# Nanobody substitutions against pyocin activator protein PrtN

The target is pyocin activator protein PrtN from Gammaproteobacteria.

Target sequence: MNIKYALHATFGKPIIPVSAICEDFFGLKVKTANERIRAHTFPIPAFRLTDKNNGDYFVNVDELATHIEKQQAKAKEEWDQVHSTH

Starting nanobody, numbered sequentially like the target: QVQLVESGGGLVQPGGSLRLSCAASGSIYSFGKKGWYRQAPGKQRELVAHISYLGITDYADSVKGRFTISRDNAKNTVYLQMNSLKPEDTAVYYCNESRPRYSRSSDSYYREPPSWGQGTQVTVSS

The predicted pose of the binder on its target:
Amino acid sequence: MNIKYALHATFGKPIIPVSAICEDFFGLKVKTANERIRAHTFPIPAFRLTDKNNGDYFVNVDELATHIEKQQAKAKEEWDQVHSTH
Amino acid sequence: QVQLVESGGGLVQPGGSLRLSCAASGSIYSFGKKGWYRQAPGKQRELVAHISYLGITDYADSVKGRFTISRDNAKNTVYLQMNSLKPEDTAVYYCNESRPRYSRSSDSYYREPPSWGQGTQVTVSS
């Protein structure tokens, strides 16, 4: 199972607006997500596509996939430590 | 579309515990925010808890410290562990899910209206 392919199937584009993912993945309203992006505390790289400030910040779907994979690996490692039979 | 099935409800004494489950059928991938709501007789449905795909939670004040929401993304399932139950927790408990979607025709992103399960009764008898 490949999270990268599932994300591309769901979101349809390689570069997508933060507003499309901030609540469902990160539990953040878009206003709060934008504040964190400006403060450099948002969990993945976000950017604007033009010099004009006309809309949302965007993220690369592959970066979101990588972040999810890292969180899954971290959780698995912690689970294995707790459930060691030694 | 997506069919949600709640389970784990029942009759319990005050101070007891129950664990609710909500399984989604149809899609193997659900990146949507999931939640639990409840509705007591004669009252409006109210939020109990919700959880994002990466595990960020929010709780109603009335259940903080007693209830824990969790999800298993591989199983498309959300859980509600309910401890220290009180008669005031008596209600039908519903799970929901709202999924992000991309519309190719309008080239826009939107949120599907929430899908709701049929509910599971929780009764805390004094």

All structures and binding changes here are computed predictions, not laboratory measurements.

## CDR3 and CDR1 contacts

Step 1 makes the binder substitutions Y109V and R111N. Y109 hydrogen-bonds to the backbone of target F11 and rests against F11, I16, P17 and A20, while R111 forms a salt bridge with target D24. The pair is predicted to impair binding greatly. No reliable complex emerges, perhaps because valine lacks tyrosine's reach and asparagine lacks arginine's charge.

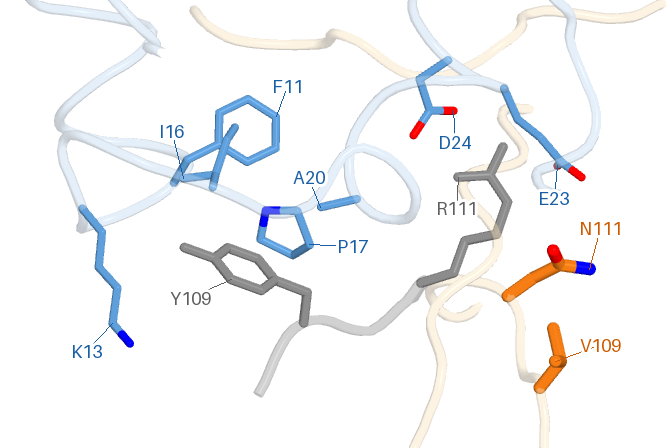
Y109V and R111N overlaid on the earlier pose near target F11, I16, P17 and D24, with old side chains gray, new ones orange and target residues blue. Each close-up shows one of several predicted models, with close polar atoms joined by dashes; the description keeps to bonds found in a majority of the models.

Step 2 combines Y29M and G32D in CDR1. Y29 lies against target M1, I3 and A6, and G32 grazes target D24. The calculation strongly disfavors the pair. The pose becomes uncertain; a new carboxylate could repel D24, but the lost ring may also matter.

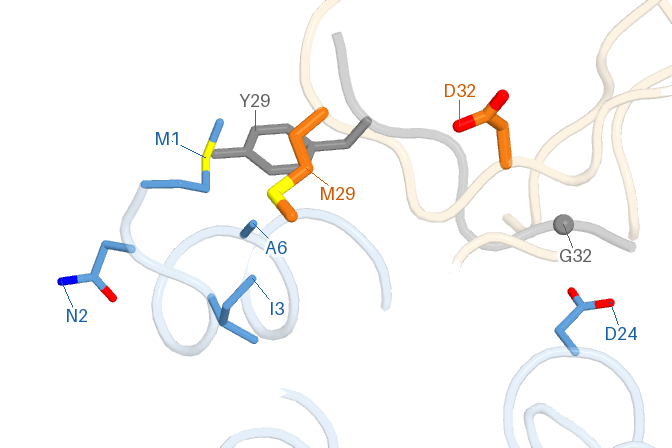
Y29M and G32D near target M1, I3, A6 and D24.

Step 3 pairs G32Y, beside target D24, with Y102L in CDR3, where the tyrosine covers target F11, G12 and K13. A large predicted loss follows. Without a dependable pose, crowding at position 32 cannot be separated from lost packing at 102.

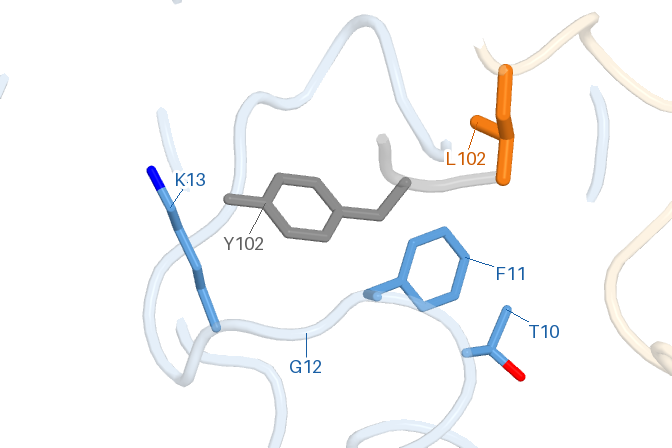
Y102L overlaid on the earlier pose near target F11, G12 and K13.

Step 4 makes R111K alone, at the salt bridge to target D24. This is expected to enhance affinity, and the variant becomes the running best. Lysine keeps the bridge. Its smaller charged group may fit better, though the contacts do not explain the gain.

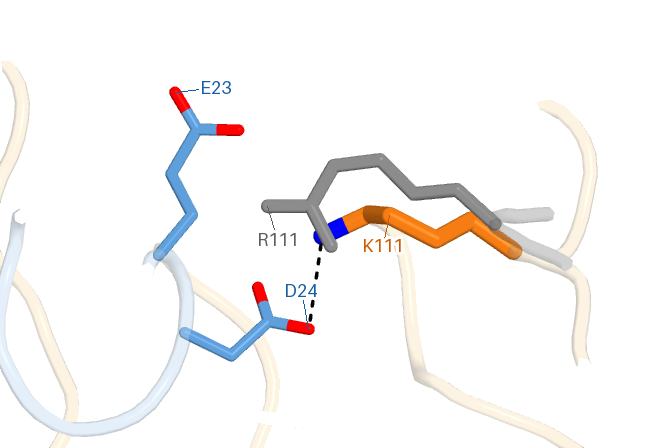
R111K beside target E23 and D24.

Step 5 applies Y109S to the tyrosine spanning target F11, I16, P17 and A20. The variant is predicted to bind far more weakly. It finds no convincing placement, suggesting that a hydroxyl on a short side chain cannot replace the ring's coverage and reach.

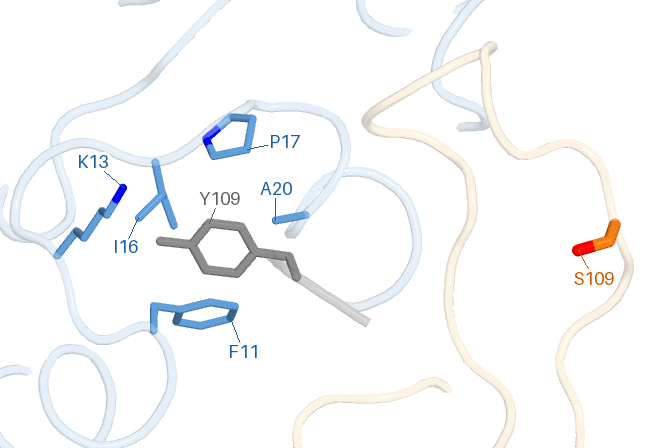
Y109S overlaid on the earlier pose near target F11, I16, P17 and A20.

Step 6 joins I28M with Y102N. I28 only brushes target M1, whereas Y102 contacts target F11, G12 and K13. Predicted affinity drops sharply, and the running best still differs from the start only by R111K. The binding mode is unresolved. Y102 has more contact to lose, but neither substitution is isolated.

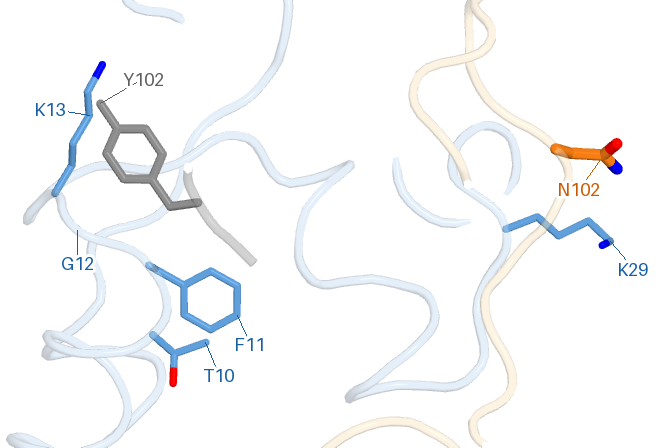
Y102N overlaid on the earlier pose near target F11, G12 and K13.

## Contacts with the target's nonpolar surfaces

Step 7 introduces Y29F and, in CDR2, I56N. In the running best, Y29 touches target A6, and I56 touches target F26 and G27. The calculation favors the pair, and both substitutions are carried forward. F29 contacts M1 and A6, N56 retains only F26, and binder S98 gains a hydrogen bond to target D24. Phenylalanine may suit the nonpolar start of the target helix, but credit cannot be assigned to either substitution.

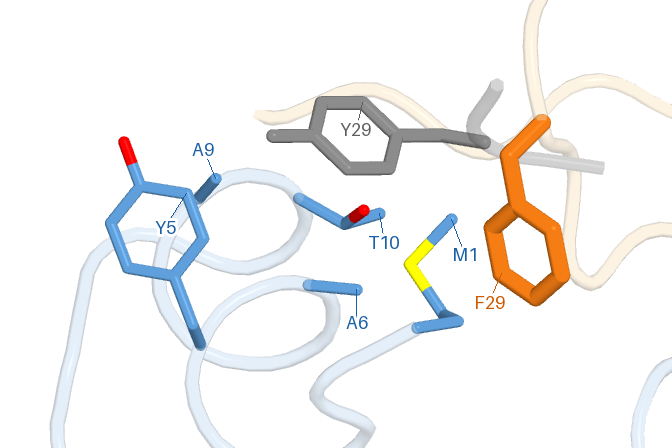
Y29F near target M1, A6 and T10.

Step 8 tests Y102M by itself, replacing the ring over target F11, G12 and K13. This is expected to reduce affinity greatly. The model cannot place the variant with confidence. Methionine is sizable and hydrophobic, so the flat ring or its hydroxyl probably matters here.

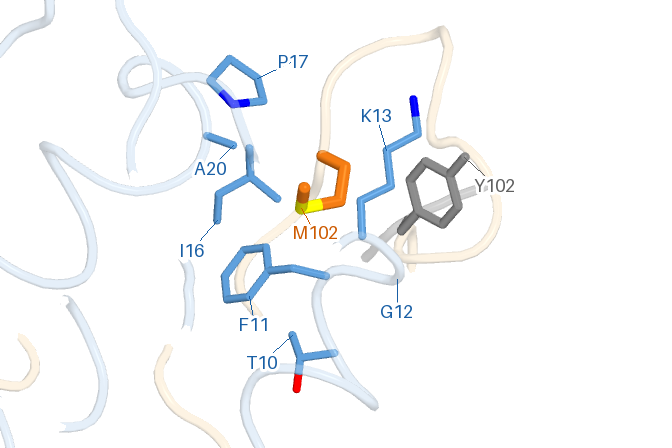
Y102M overlaid on the earlier pose near target F11, G12 and K13.

Step 9 makes L54D in CDR2. L54 shares a backbone hydrogen bond with target F25 and nestles against F25, F26 and I68. The result is a large predicted loss. D54 keeps the bond and both phenylalanine contacts but loses I68, while binder N56 gains a hydrogen bond to the target F26 backbone. Placing a charge among hydrophobic side chains probably costs more than that bond returns.

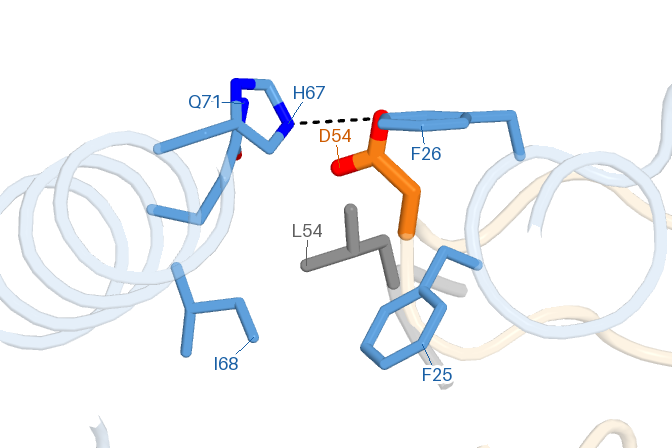
L54D near target F25, F26 and I68.

Step 10 combines Y109H with K111R. Y109 bonds to the target F11 backbone and covers the patch around I16, and K111 pairs with target D24. The pair is strongly disfavored by the calculation. No trustworthy pose results. Since arginine supports a pose in the starting design, the shorter, more polar histidine is the likelier cause, although the reversion may contribute.

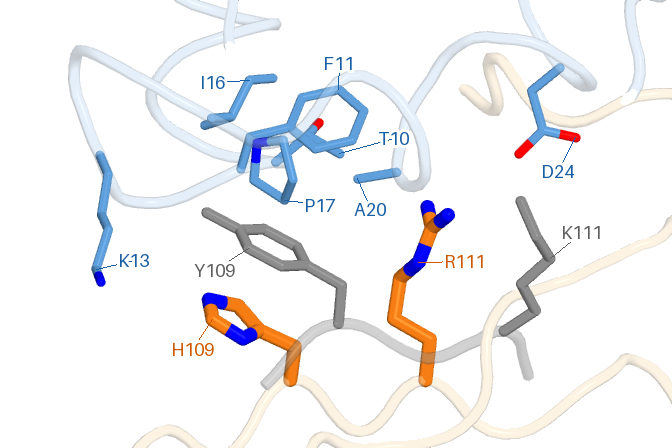
Y109H and K111R overlaid on the earlier pose near target F11, I16, P17 and D24.

## Around the target's E23–G27 segment

Step 11 makes K33H in CDR1. K33 forms a salt bridge with target E23 and a backbone hydrogen bond to D24. Binding is predicted to be much weaker. H33 touches E23, keeps the backbone bond and adds another hydrogen bond to D24, but the salt bridge disappears. Mostly uncharged at neutral pH, histidine seems a poor substitute beside these acids.

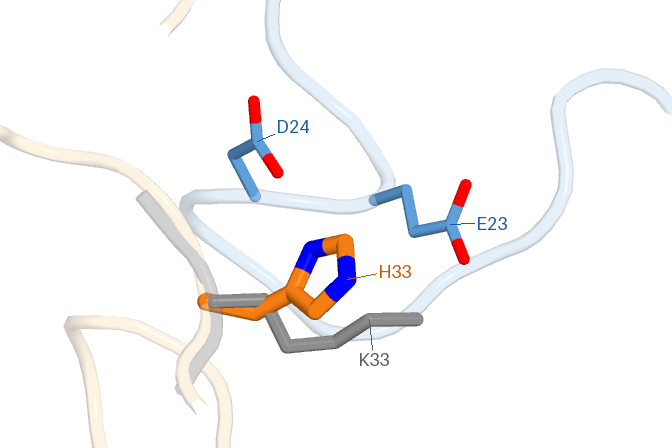
K33H beside target E23 and D24.

Step 12 tries L54R at the leucine lying against target F25, F26 and I68. It is predicted to impair binding severely. The complex is no longer reliably modelled. Together with L54D, this suggests that the patch resists charge of either sign.

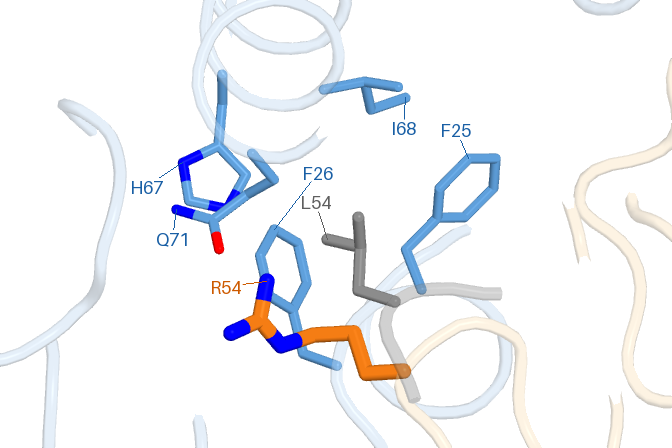
L54R near target F25, F26 and I68.

Step 13 couples F31Y with D107Y. F31 in CDR1 sits among target A6, L7, T10 and F25, and D107 in CDR3 forms a salt bridge with target K13. The calculation disfavors them by a wide margin. The pose is uncertain, and either burying a hydroxyl or removing the charge pair could be responsible.

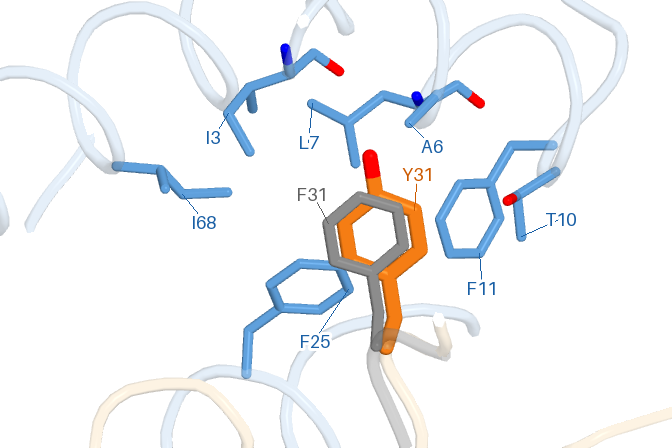
F31Y overlaid on the earlier pose near target A6, L7, T10 and F25.

Step 14 makes P100K in CDR3, where proline touches target F11. A steep reduction in affinity is expected. K100 hydrogen-bonds to the target S19 backbone, touches A20 and makes a backbone hydrogen bond to D24. However, binder K33, S98 and K111 lose their polar links to D24. Proline probably holds the loop in a shape that supports this network.

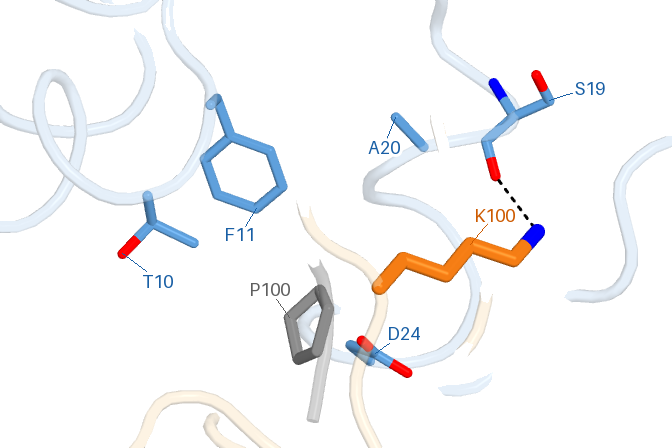
P100K near target F11, S19, A20 and D24.

Step 15 pairs Y53R with Y102D. Y53 in CDR2 shares a backbone hydrogen bond with target D24 and leans on F25 and I68, while Y102 covers target F11 through K13. The predicted loss is large. No credible pose remains after both rings give way to charges. Y102M alone has a similar effect, so this says little about position 53.

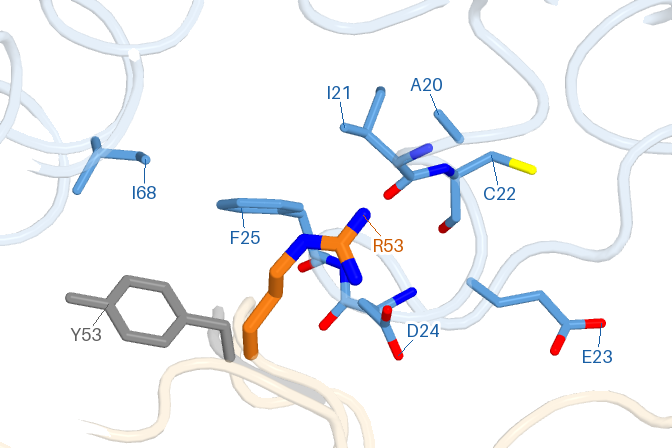
Y53R overlaid on the earlier pose near target D24, F25 and I68.

Step 16 makes N56E, where asparagine touches target F26. Predicted binding is essentially unchanged, and the running best keeps N56. E56 still touches F26. Elsewhere, binder R104 gains a hydrogen bond to the target G12 backbone, and binder L54 loses contact with target I68. Position 56 may be exposed enough to accommodate a charge.

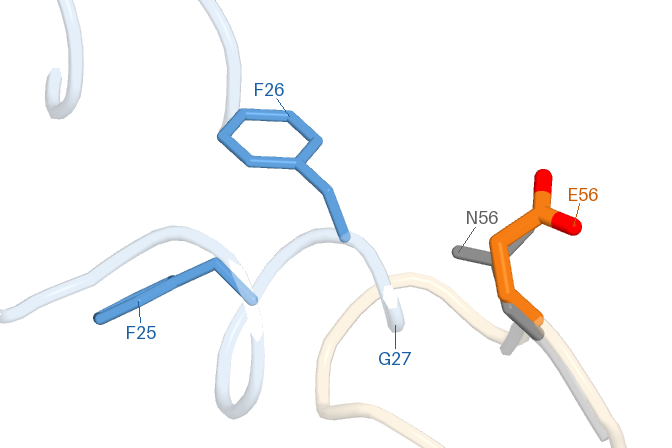
N56E near target F25, F26 and G27.

Step 17 combines N56L, beside target F26, with D107K, at the salt bridge to target K13. The variant is predicted to bind much more weakly. L56 touches F26 and G27, but K107 has no stable partner. Binder K111 gains a salt bridge to target E23, while Y102 loses target G12 and Y109 loses its hydrogen bond to target F11. Repulsion from K13 plausibly shifts CDR3, though the charge reversal is not tested alone.

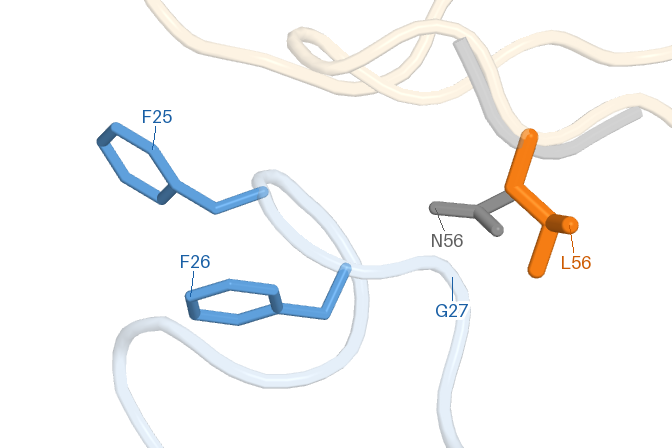
N56L near target F25, F26 and G27.

## The overall best design

The overall best comes from step 7 and carries Y29F, I56N and R111K. It is predicted to bind far more tightly than the start, with a confidently modelled interface.

Final sequence: QVQLVESGGGLVQPGGSLRLSCAASGSIFSFGKKGWYRQAPGKQRELVAHISYLGNTDYADSVKGRFTISRDNAKNTVYLQMNSLKPEDTAVYYCNESRPRYSRSSDSYYKEPPSWGQGTQVTVSS

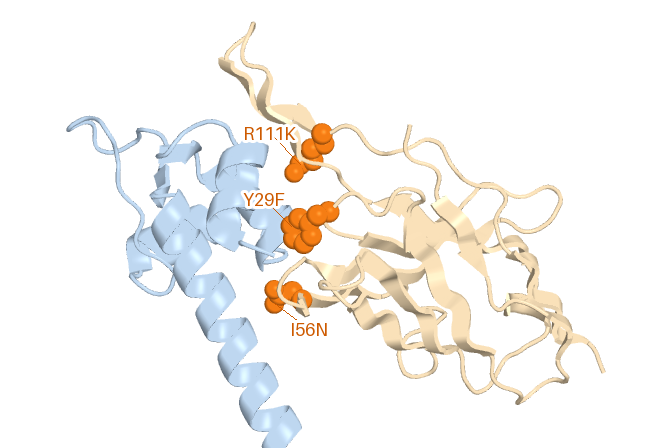
The whole final complex, with the target pale blue, the binder pale orange and side chains that differ from the start as orange spheres.

## What PrtN wants from a binder

The predictions favor tyrosines at binder positions 102 and 109 around target F11, and leucine at 54 against target F25, F26 and I68. At the target's acidic E23 and D24, they favor lysines at 33 and 111, with P100 apparently supporting the hydrogen-bond network that includes S98.

The best design also keeps F31 and Y53 on nonpolar surfaces, D107 opposite target K13, and G32, though these are only changed in pairs. F29 and N56 are favored together, and position 56 also accepts glutamate.

The calculations argue against replacing either of those CDR3 tyrosines, putting a charge at 54, or trading established salt bridges for extra hydrogen bonds.